The target is a bacterial isochorismatase family protein.

Target sequence: MNTNDEYTLVVIDMQPLFTADSTTINNVAREVRLARQRQNKIIFLWIPYFSAFQAELFAGTYPAILNAVHGYNPNNWNETTKLIQDGSHEVIQTCTKKHFQSKRFRLCGVNTDMCVLDTVKGLLAIPTVEAVAVVKDACRTTNSKTDNTKVWQLFPLDARLSFVEGEAAEMEFAMPNAKRSA

Starting minibinder sequence: MDEKEYESLLSRLRNIAFELMNIYKDYPEEVEKFLEEAEKMPTPKDIKEFEKALKKLEKKSEELKKEVEKKK

The two are predicted to dock like this:
Amino acid sequence: MNTNDEYTLVVIDMQPLFTADSTTINNVAREVRLARQRQNKIIFLWIPYFSAFQAELFAGTYPAILNAVHGYNPNNWNETTKLIQDGSHEVIQTCTKKHFQSKRFRLCGVNTDMCVLDTVKGLLAIPTVEAVAVVKDACRTTNSKTDNTKVWQLFPLDARLSFVEGEAAEMEFAMPNAKRSA
Amino acid sequence: MDEKEYESLLSRLRNIAFELMNIYKDYPEEVEKFLEEAEKMPTPKDIKEFEKALKKLEKKSEELKKEVEKKK
Repeated sequence: MNTNDEYTLVVIDMQPLFTADSTTINNVAREVRLARQRQNKIIFLWIPYFSAFQAELFAGTYPAILNAVHGYNPNNWNETTKLIQDGSHEVIQTCTKKHFQSKRFRLCGVNTDMCVLDTVKGLLAIPTVEAVAVVKDACRTTNSKTDNTKVWQLFPLDARLSFVEGEAAEMEFAMPNAKRSA
Repeated sequence: MDEKEYESLLSRLRNIAFELMNIYKDYPEEVEKFLEEAEKMPTPKDIKEFEKALKKLEKKSEELKKEVEKKK
């Protein structure tokens, strides 16, 4: 296996409290399937706030996304809660506990200008982190003051940070029209 | 339930969640106490109870913000 293709995928706050965007949900599920196909490790971060207030409203990571790890080796993925926007501490803690590599990360989820941004900054503050890739079409913000096309200007300038478009995993969508086009 | 009214209530609850995440960085024990108390509230069964519970949470959130401001 090419070590440059080895990363830990971090799925950020893909739960009903923070998003209902089906395109983003589907694109994140694509990223989970791709990471699994590559035998990579996966961390699902979620915020457990107000769960007893309306349990179905605060369910963790969407089933449409978690279904992508059904049957995957349970030692290769983990669901982890976080309580602040920056999830980097929980990511590293999980990597240590589960023996996931903690040098190369791929991030997706919501909100681009909040938890995704802050987690990127947190990971880049760690000197041993070698690469952070943000999957642009698997990130979204619902912040009305933030333009999803301009949100990337908020991200730090760092040689270890890159922005990628997800490769369309055509198997689940079954059709050639995803992302082709135009 | 009116879908538009429900989304308005969700937006208000989401705003409280964002405020708590910001406060947690410096005042984790205060936020944990807030969340513990919020978990003791009965689950609302309709939109009227949801809004009543949400107003109570908003009031408590304002009290928390004042408390942590005094500690700066």

Nothing here has been tested in a lab: the structures and all effects on binding are a model's predictions.

What do V31F and F34T do in the binder's second helix? V31 grazes target Y49, and F34 rests against target F50.

Prediction: The pair is expected to hurt, so the starting design stays the baseline. The variant has no reliable pose. Added bulk at 31 or the lost ring at 34 could be responsible.

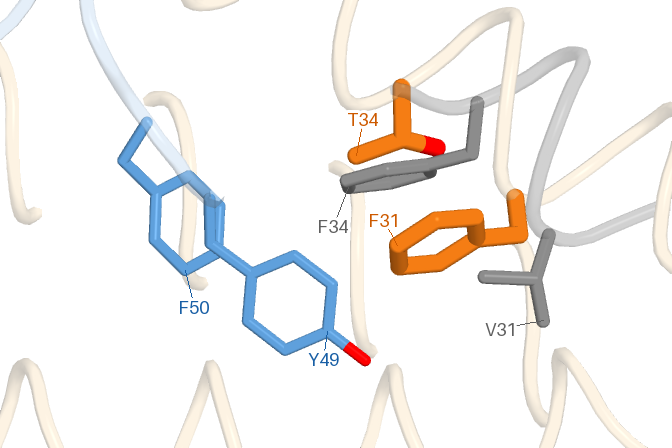
V31F and F34T beside target Y49 and F50, with old side chains gray, new ones orange and target residues blue. The close-ups each come from a single predicted structure, whose polar contacts are dashed; the text follows the consensus of the predictions, so the two can differ.

How do N22D and T43S fare? N22, in the first helix, brushes target Q85, while the loop residue T43 hydrogen-bonds to the backbone of target A52.

Prediction: This design ranks higher and becomes the baseline. D22 makes no lasting target contact, and S43 bonds to the backbone of target F53 instead. The smaller serine may let the loop settle differently, though either substitution could account for the gain.

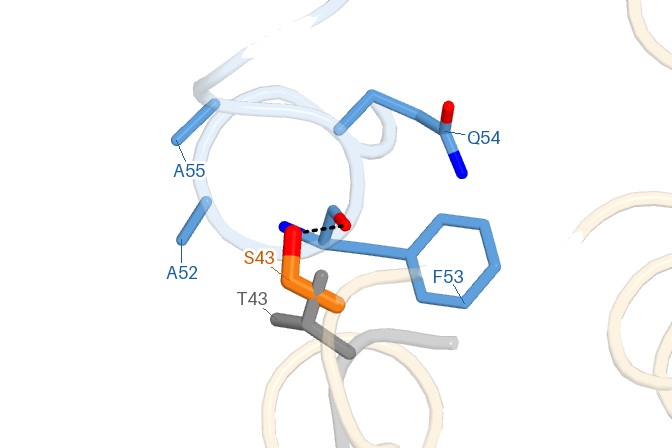
T43S with target A52, F53, Q54 and A55.

What about M41L, in the same loop? M41 lies against target F53.

Prediction: The substitution is predicted to be harmless but no help, and M41 stays. Leucine meets the same ring, suggesting that either hydrophobic side chain can serve here.

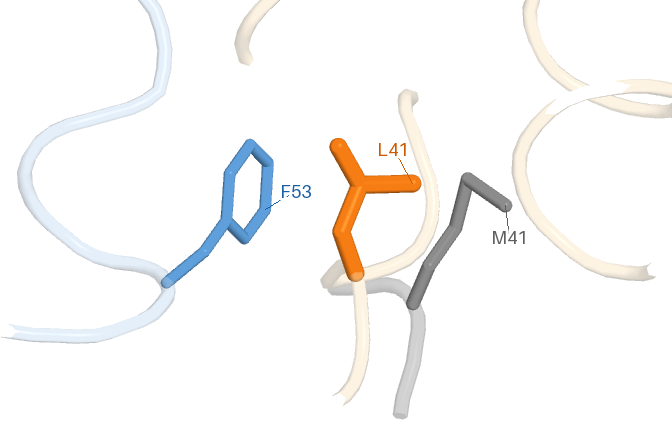
M41L near target F53, with the old binder superposed on the new pose.

What happens with A38F and E39S in the second helix? A38 touches target F50. E39 leans on target A52 and hydrogen-bonds to the backbone of A52 and F53.

Prediction: The variant ranks lower and is dropped. F38 reaches target Y49 and F50, but S39 only rests on target F53, without the hydrogen bonds. Binder L13 and F34 also lose target F50, so the new ring may displace packing that was already useful.

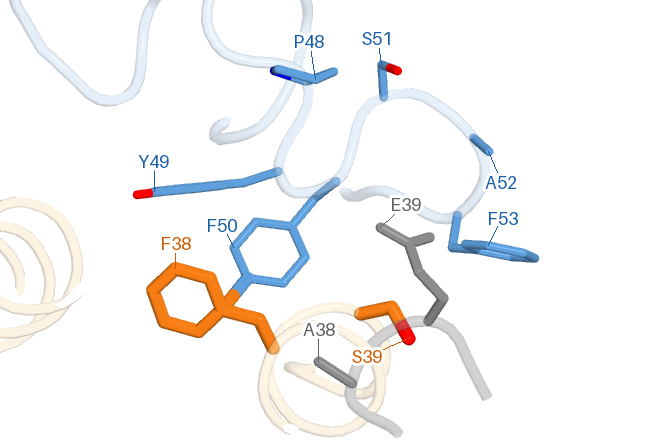
A38F and E39S along the target stretch from P48 to F53.

Where do Y6F and S43T lead? Y6, early in the first helix, contacts target L57, and S43 bonds to the backbone of target F53.

Prediction: This step is computed to be unfavorable. F6 still meets target L57, while T43 returns to the backbone of target A52. That fits a preference for serine over threonine at 43, although losing the Y6 hydroxyl could also matter.

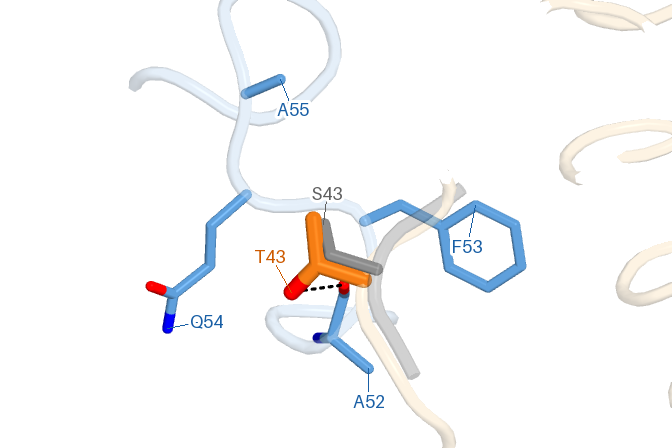
S43T with target A52, F53, Q54 and A55.

What does F18Y do in the middle of the first helix? The binder's F18 nestles against the target's own F18 and M114.

Prediction: It is predicted to boost binding greatly, and it joins the baseline. Y18 keeps that packing, adds target Q85 and hydrogen-bonds to target N111. Nearby, binder M21 reaches target C115, and binder D22 bonds to target Q85. Tyrosine probably suits this spot because its ring covers the hydrophobic surface while its hydroxyl finds a polar partner.

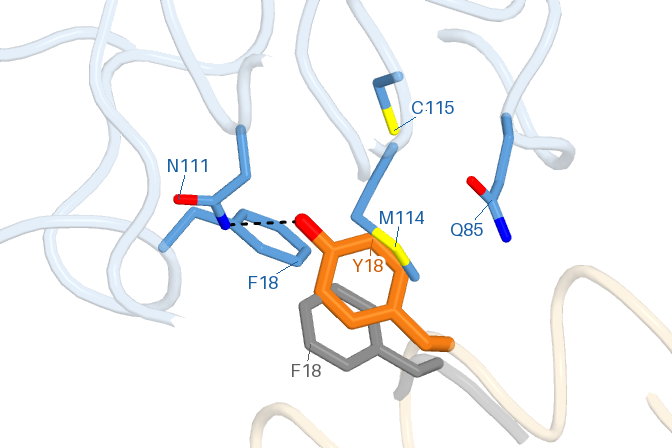
F18Y among target F18, Q85, N111, M114 and C115.

How does the first helix take A17W and L20I? A17 sits against target F18, and L20 against target Y49 and F50.

Prediction: The design ranks far lower, with no dependable pose, and is discarded. Tryptophan may be too large for a space that alanine fills. Isoleucine, which branches close to the backbone and favors helices less than leucine, could contribute too.

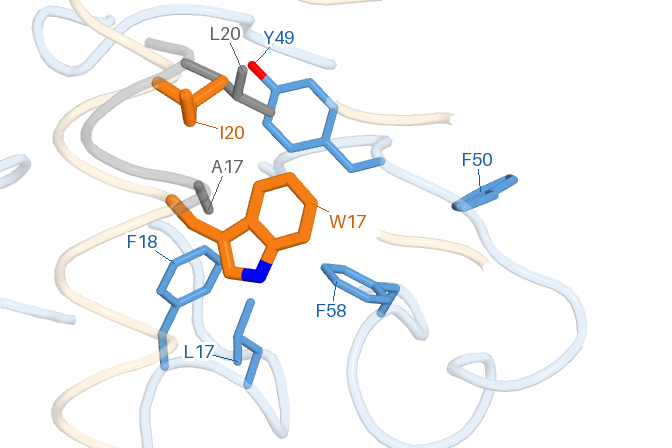
A17W and L20I near target L17, F18, Y49, F50 and F58.

What comes of Y18E with D22E? Y18 packs with target F18, Q85 and M114 and bonds to N111, while D22 bonds to target Q85.

Prediction: These substitutions are expected to hurt badly. E18 still bonds to target N111 and touches M114, and E22 still bonds to target Q85, but position 18 no longer packs with target F18 or Q85. Hydrogen bonding alone appears insufficient, and a charge may be costly beside this hydrophobic surface.

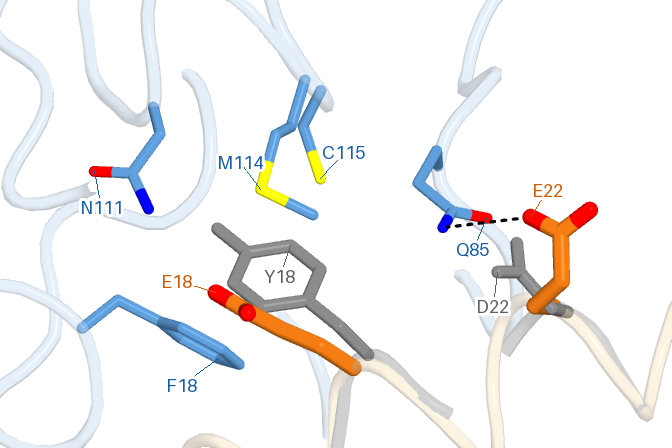
Y18E and D22E with target F18, Q85, N111, M114 and C115.

And Y18S together with K45N? The baseline's Y18 spans target F18, Q85, N111 and M114, whereas K45, in the loop, only skims target E56.

Prediction: The combination is predicted to diminish binding, so Y18 and K45 remain. S18 manages just a hydrogen bond to target Q85, and N45 has no stable partner. As with glutamate, the missing ring is a likely cause, though neither step changes position 18 alone.

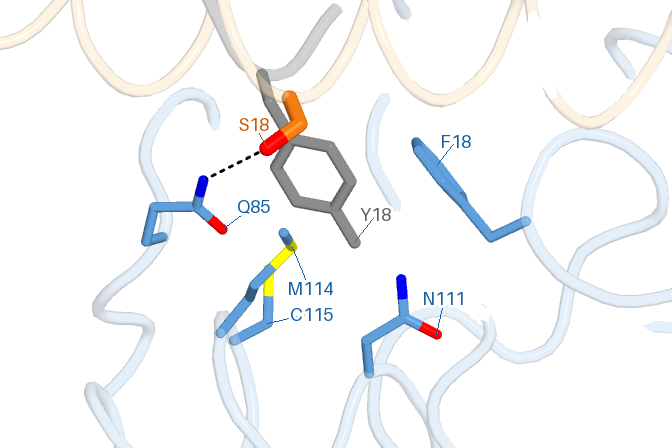
Y18S with target F18, Q85, N111, M114 and C115.

What follows from L9I and L10R in the first helix? L9 has no consistent target contact, and L10 lightly touches target P16, L17 and Q54.

Prediction: The pair is computed to be favorable and is carried into the baseline. I9 stays off the target, while R10 hydrogen-bonds to the backbone of target P16 and lies along L17 and L57. Arginine's long stem can pack while its tip donates hydrogen bonds, making it the likelier contributor, although it is not tried alone.

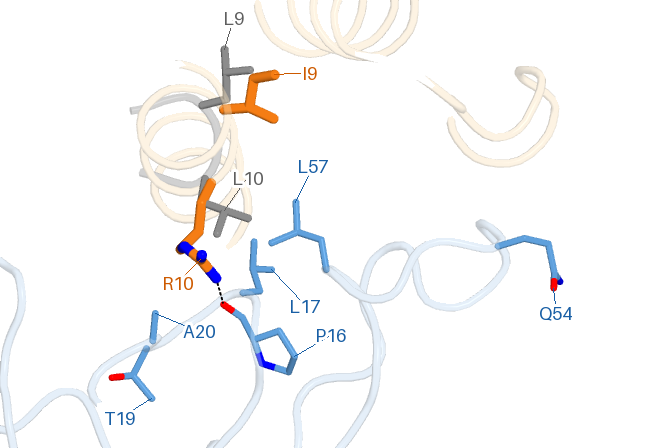
L9I and L10R near target P16, L17, T19, A20, Q54 and L57.

How do R14K and F50Y compare with the baseline? R14, in the first helix, lies across target L17 and F18 and bonds to T142. The binder's F50, in its third helix, touches target F58.

Prediction: The variant ranks about level and is not adopted. K14 keeps target F18 and T142 but loses L17, while Y50 adds target L57. Both substitutions preserve the general chemistry, and any small gain and loss may cancel.

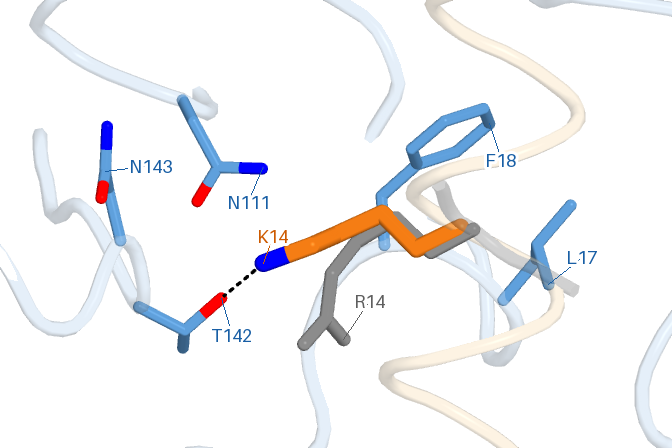
R14K with target L17, F18, N111, T142 and N143.

What if F50Y is paired with S61L instead? Binder F50 rests on target F58, and S61, farther along the third helix, makes no persistent target contact.

Prediction: This step is computed to be neutral, leaving the baseline unchanged. Y50 again touches target L57 and F58, and L61 finds no regular partner. Either aromatic ring seems acceptable at 50.

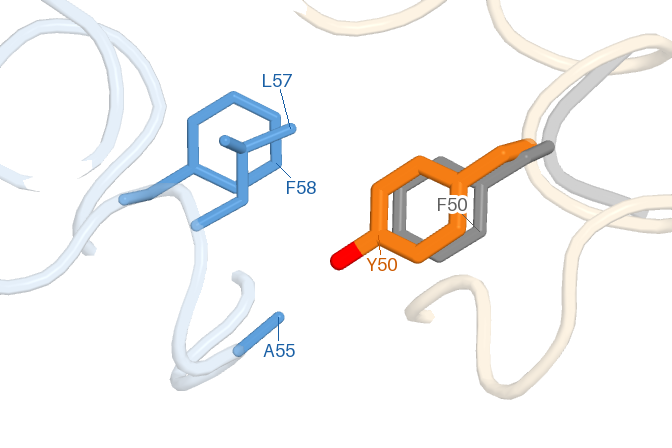
F50Y with target A55, L57 and F58.

What is the effect of R10I and L20Y? R10 bonds to the backbone of target P16 and packs along L17 and L57, while L20 contacts target Y49.

Prediction: Together they are predicted to be very harmful. I10 retains only target L57, and Y20 still meets target Y49. Isoleucine cannot supply arginine's hydrogen bond, which may explain the drop, but the bulkier residue at 20 could share the blame.

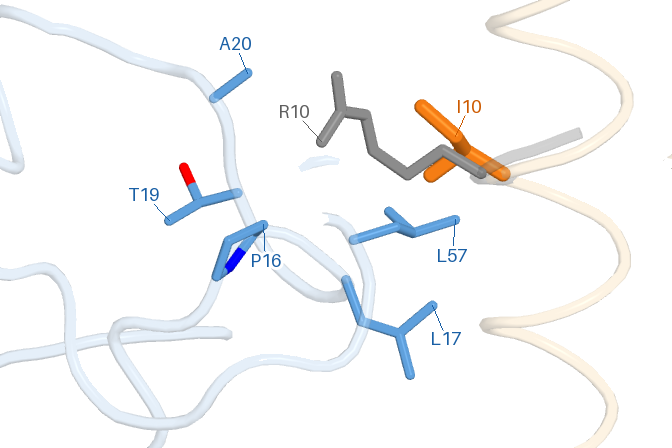
R10I with target P16, L17, T19, A20 and L57.

How do M21Y and S43Y play out? M21, in the first helix, sits among target F18, I47, Y49, I84, Q85 and C115. S43 touches target F53 and now bonds to the backbone of Q54.

Prediction: The design ranks much lower, and the model cannot place it with confidence. A rigid ring may not fit the pocket that flexible methionine occupies, and tyrosine could also crowd the loop at 43.

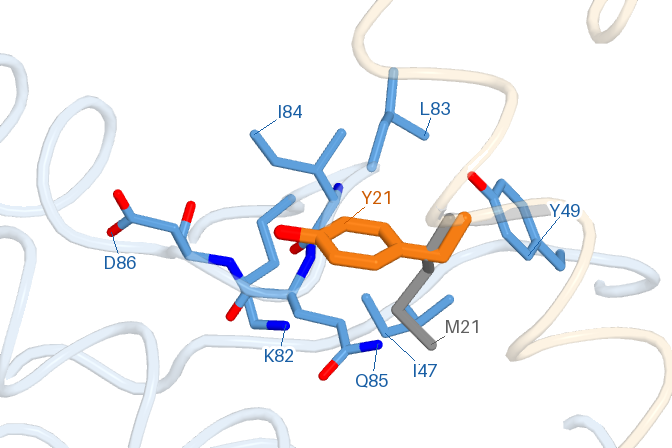
M21Y, with the variant overlaid on the earlier design's pose, near target I47, Y49, L83, I84 and Q85.

What do L20M and Y24R change in the first helix? L20 contacts target Y49, and Y24 lies over target L83 and I84.

Prediction: Binding is expected to stay about the same, and the baseline holds. M20 keeps target Y49, while R24 preserves tyrosine's packing and adds a hydrogen bond to target Y49. Arginine's stem can apparently stand in for the ring, but the extra bond brings no evident net gain.

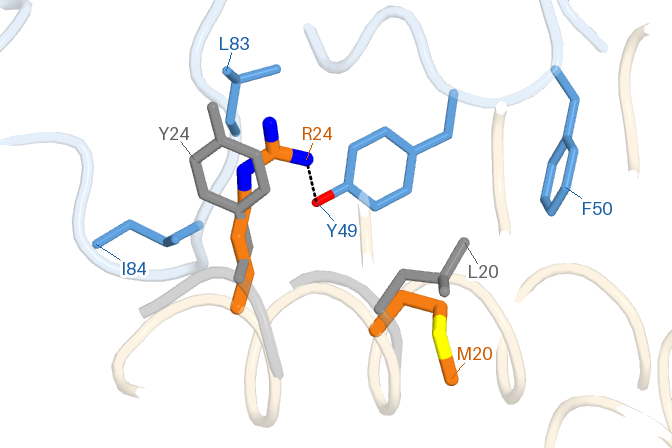
L20M and Y24R with target Y49, F50, L83 and I84.

The best design overall carries L9I, L10R, F18Y, N22D and T43S. It ranks far higher than the start, and its modelled interface is confident.

Final sequence: MDEKEYESIRSRLRNIAYELMDIYKDYPEEVEKFLEEAEKMPSPKDIKEFEKALKKLEKKSEELKKEVEKKK

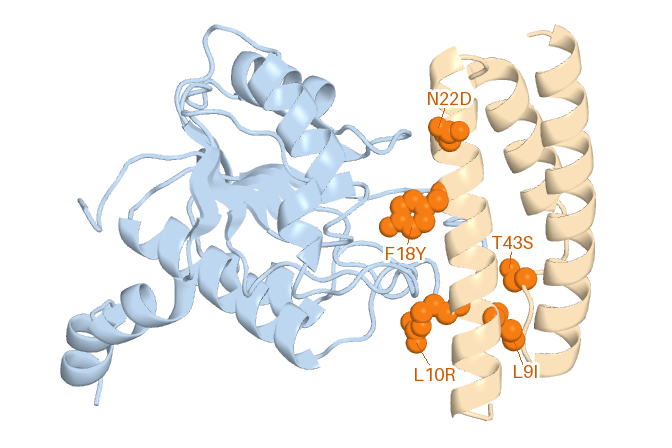
The final complex, with the target pale blue, the binder pale orange and the side chains that differ from the start as orange spheres.

For this target, the predictions favor a first helix that combines hydrophobic packing with well-placed hydrogen bonds. The clearest preference is tyrosine at binder position 18, with its ring against target F18 and M114 and a bond to N111. The favored helix also has arginine at 10 reaching the backbone of target P16, a long basic residue at 14 reaching target T142, and methionine at 21 in the pocket around target I47, Y49 and I84.

Beyond that helix, binder F34 and L35 cover target F50, while the loop meets target F53 with methionine or leucine at 41 and, preferably, serine at 43. Positions 20, 24 and 50 appear to tolerate some alternatives that preserve their packing.

On the evidence of paired substitutions, the predictions argue against losing the ring at 18 or 34, shortening R10 or E39, and putting large aromatics at 17, 20, 21, 31, 38 or 43.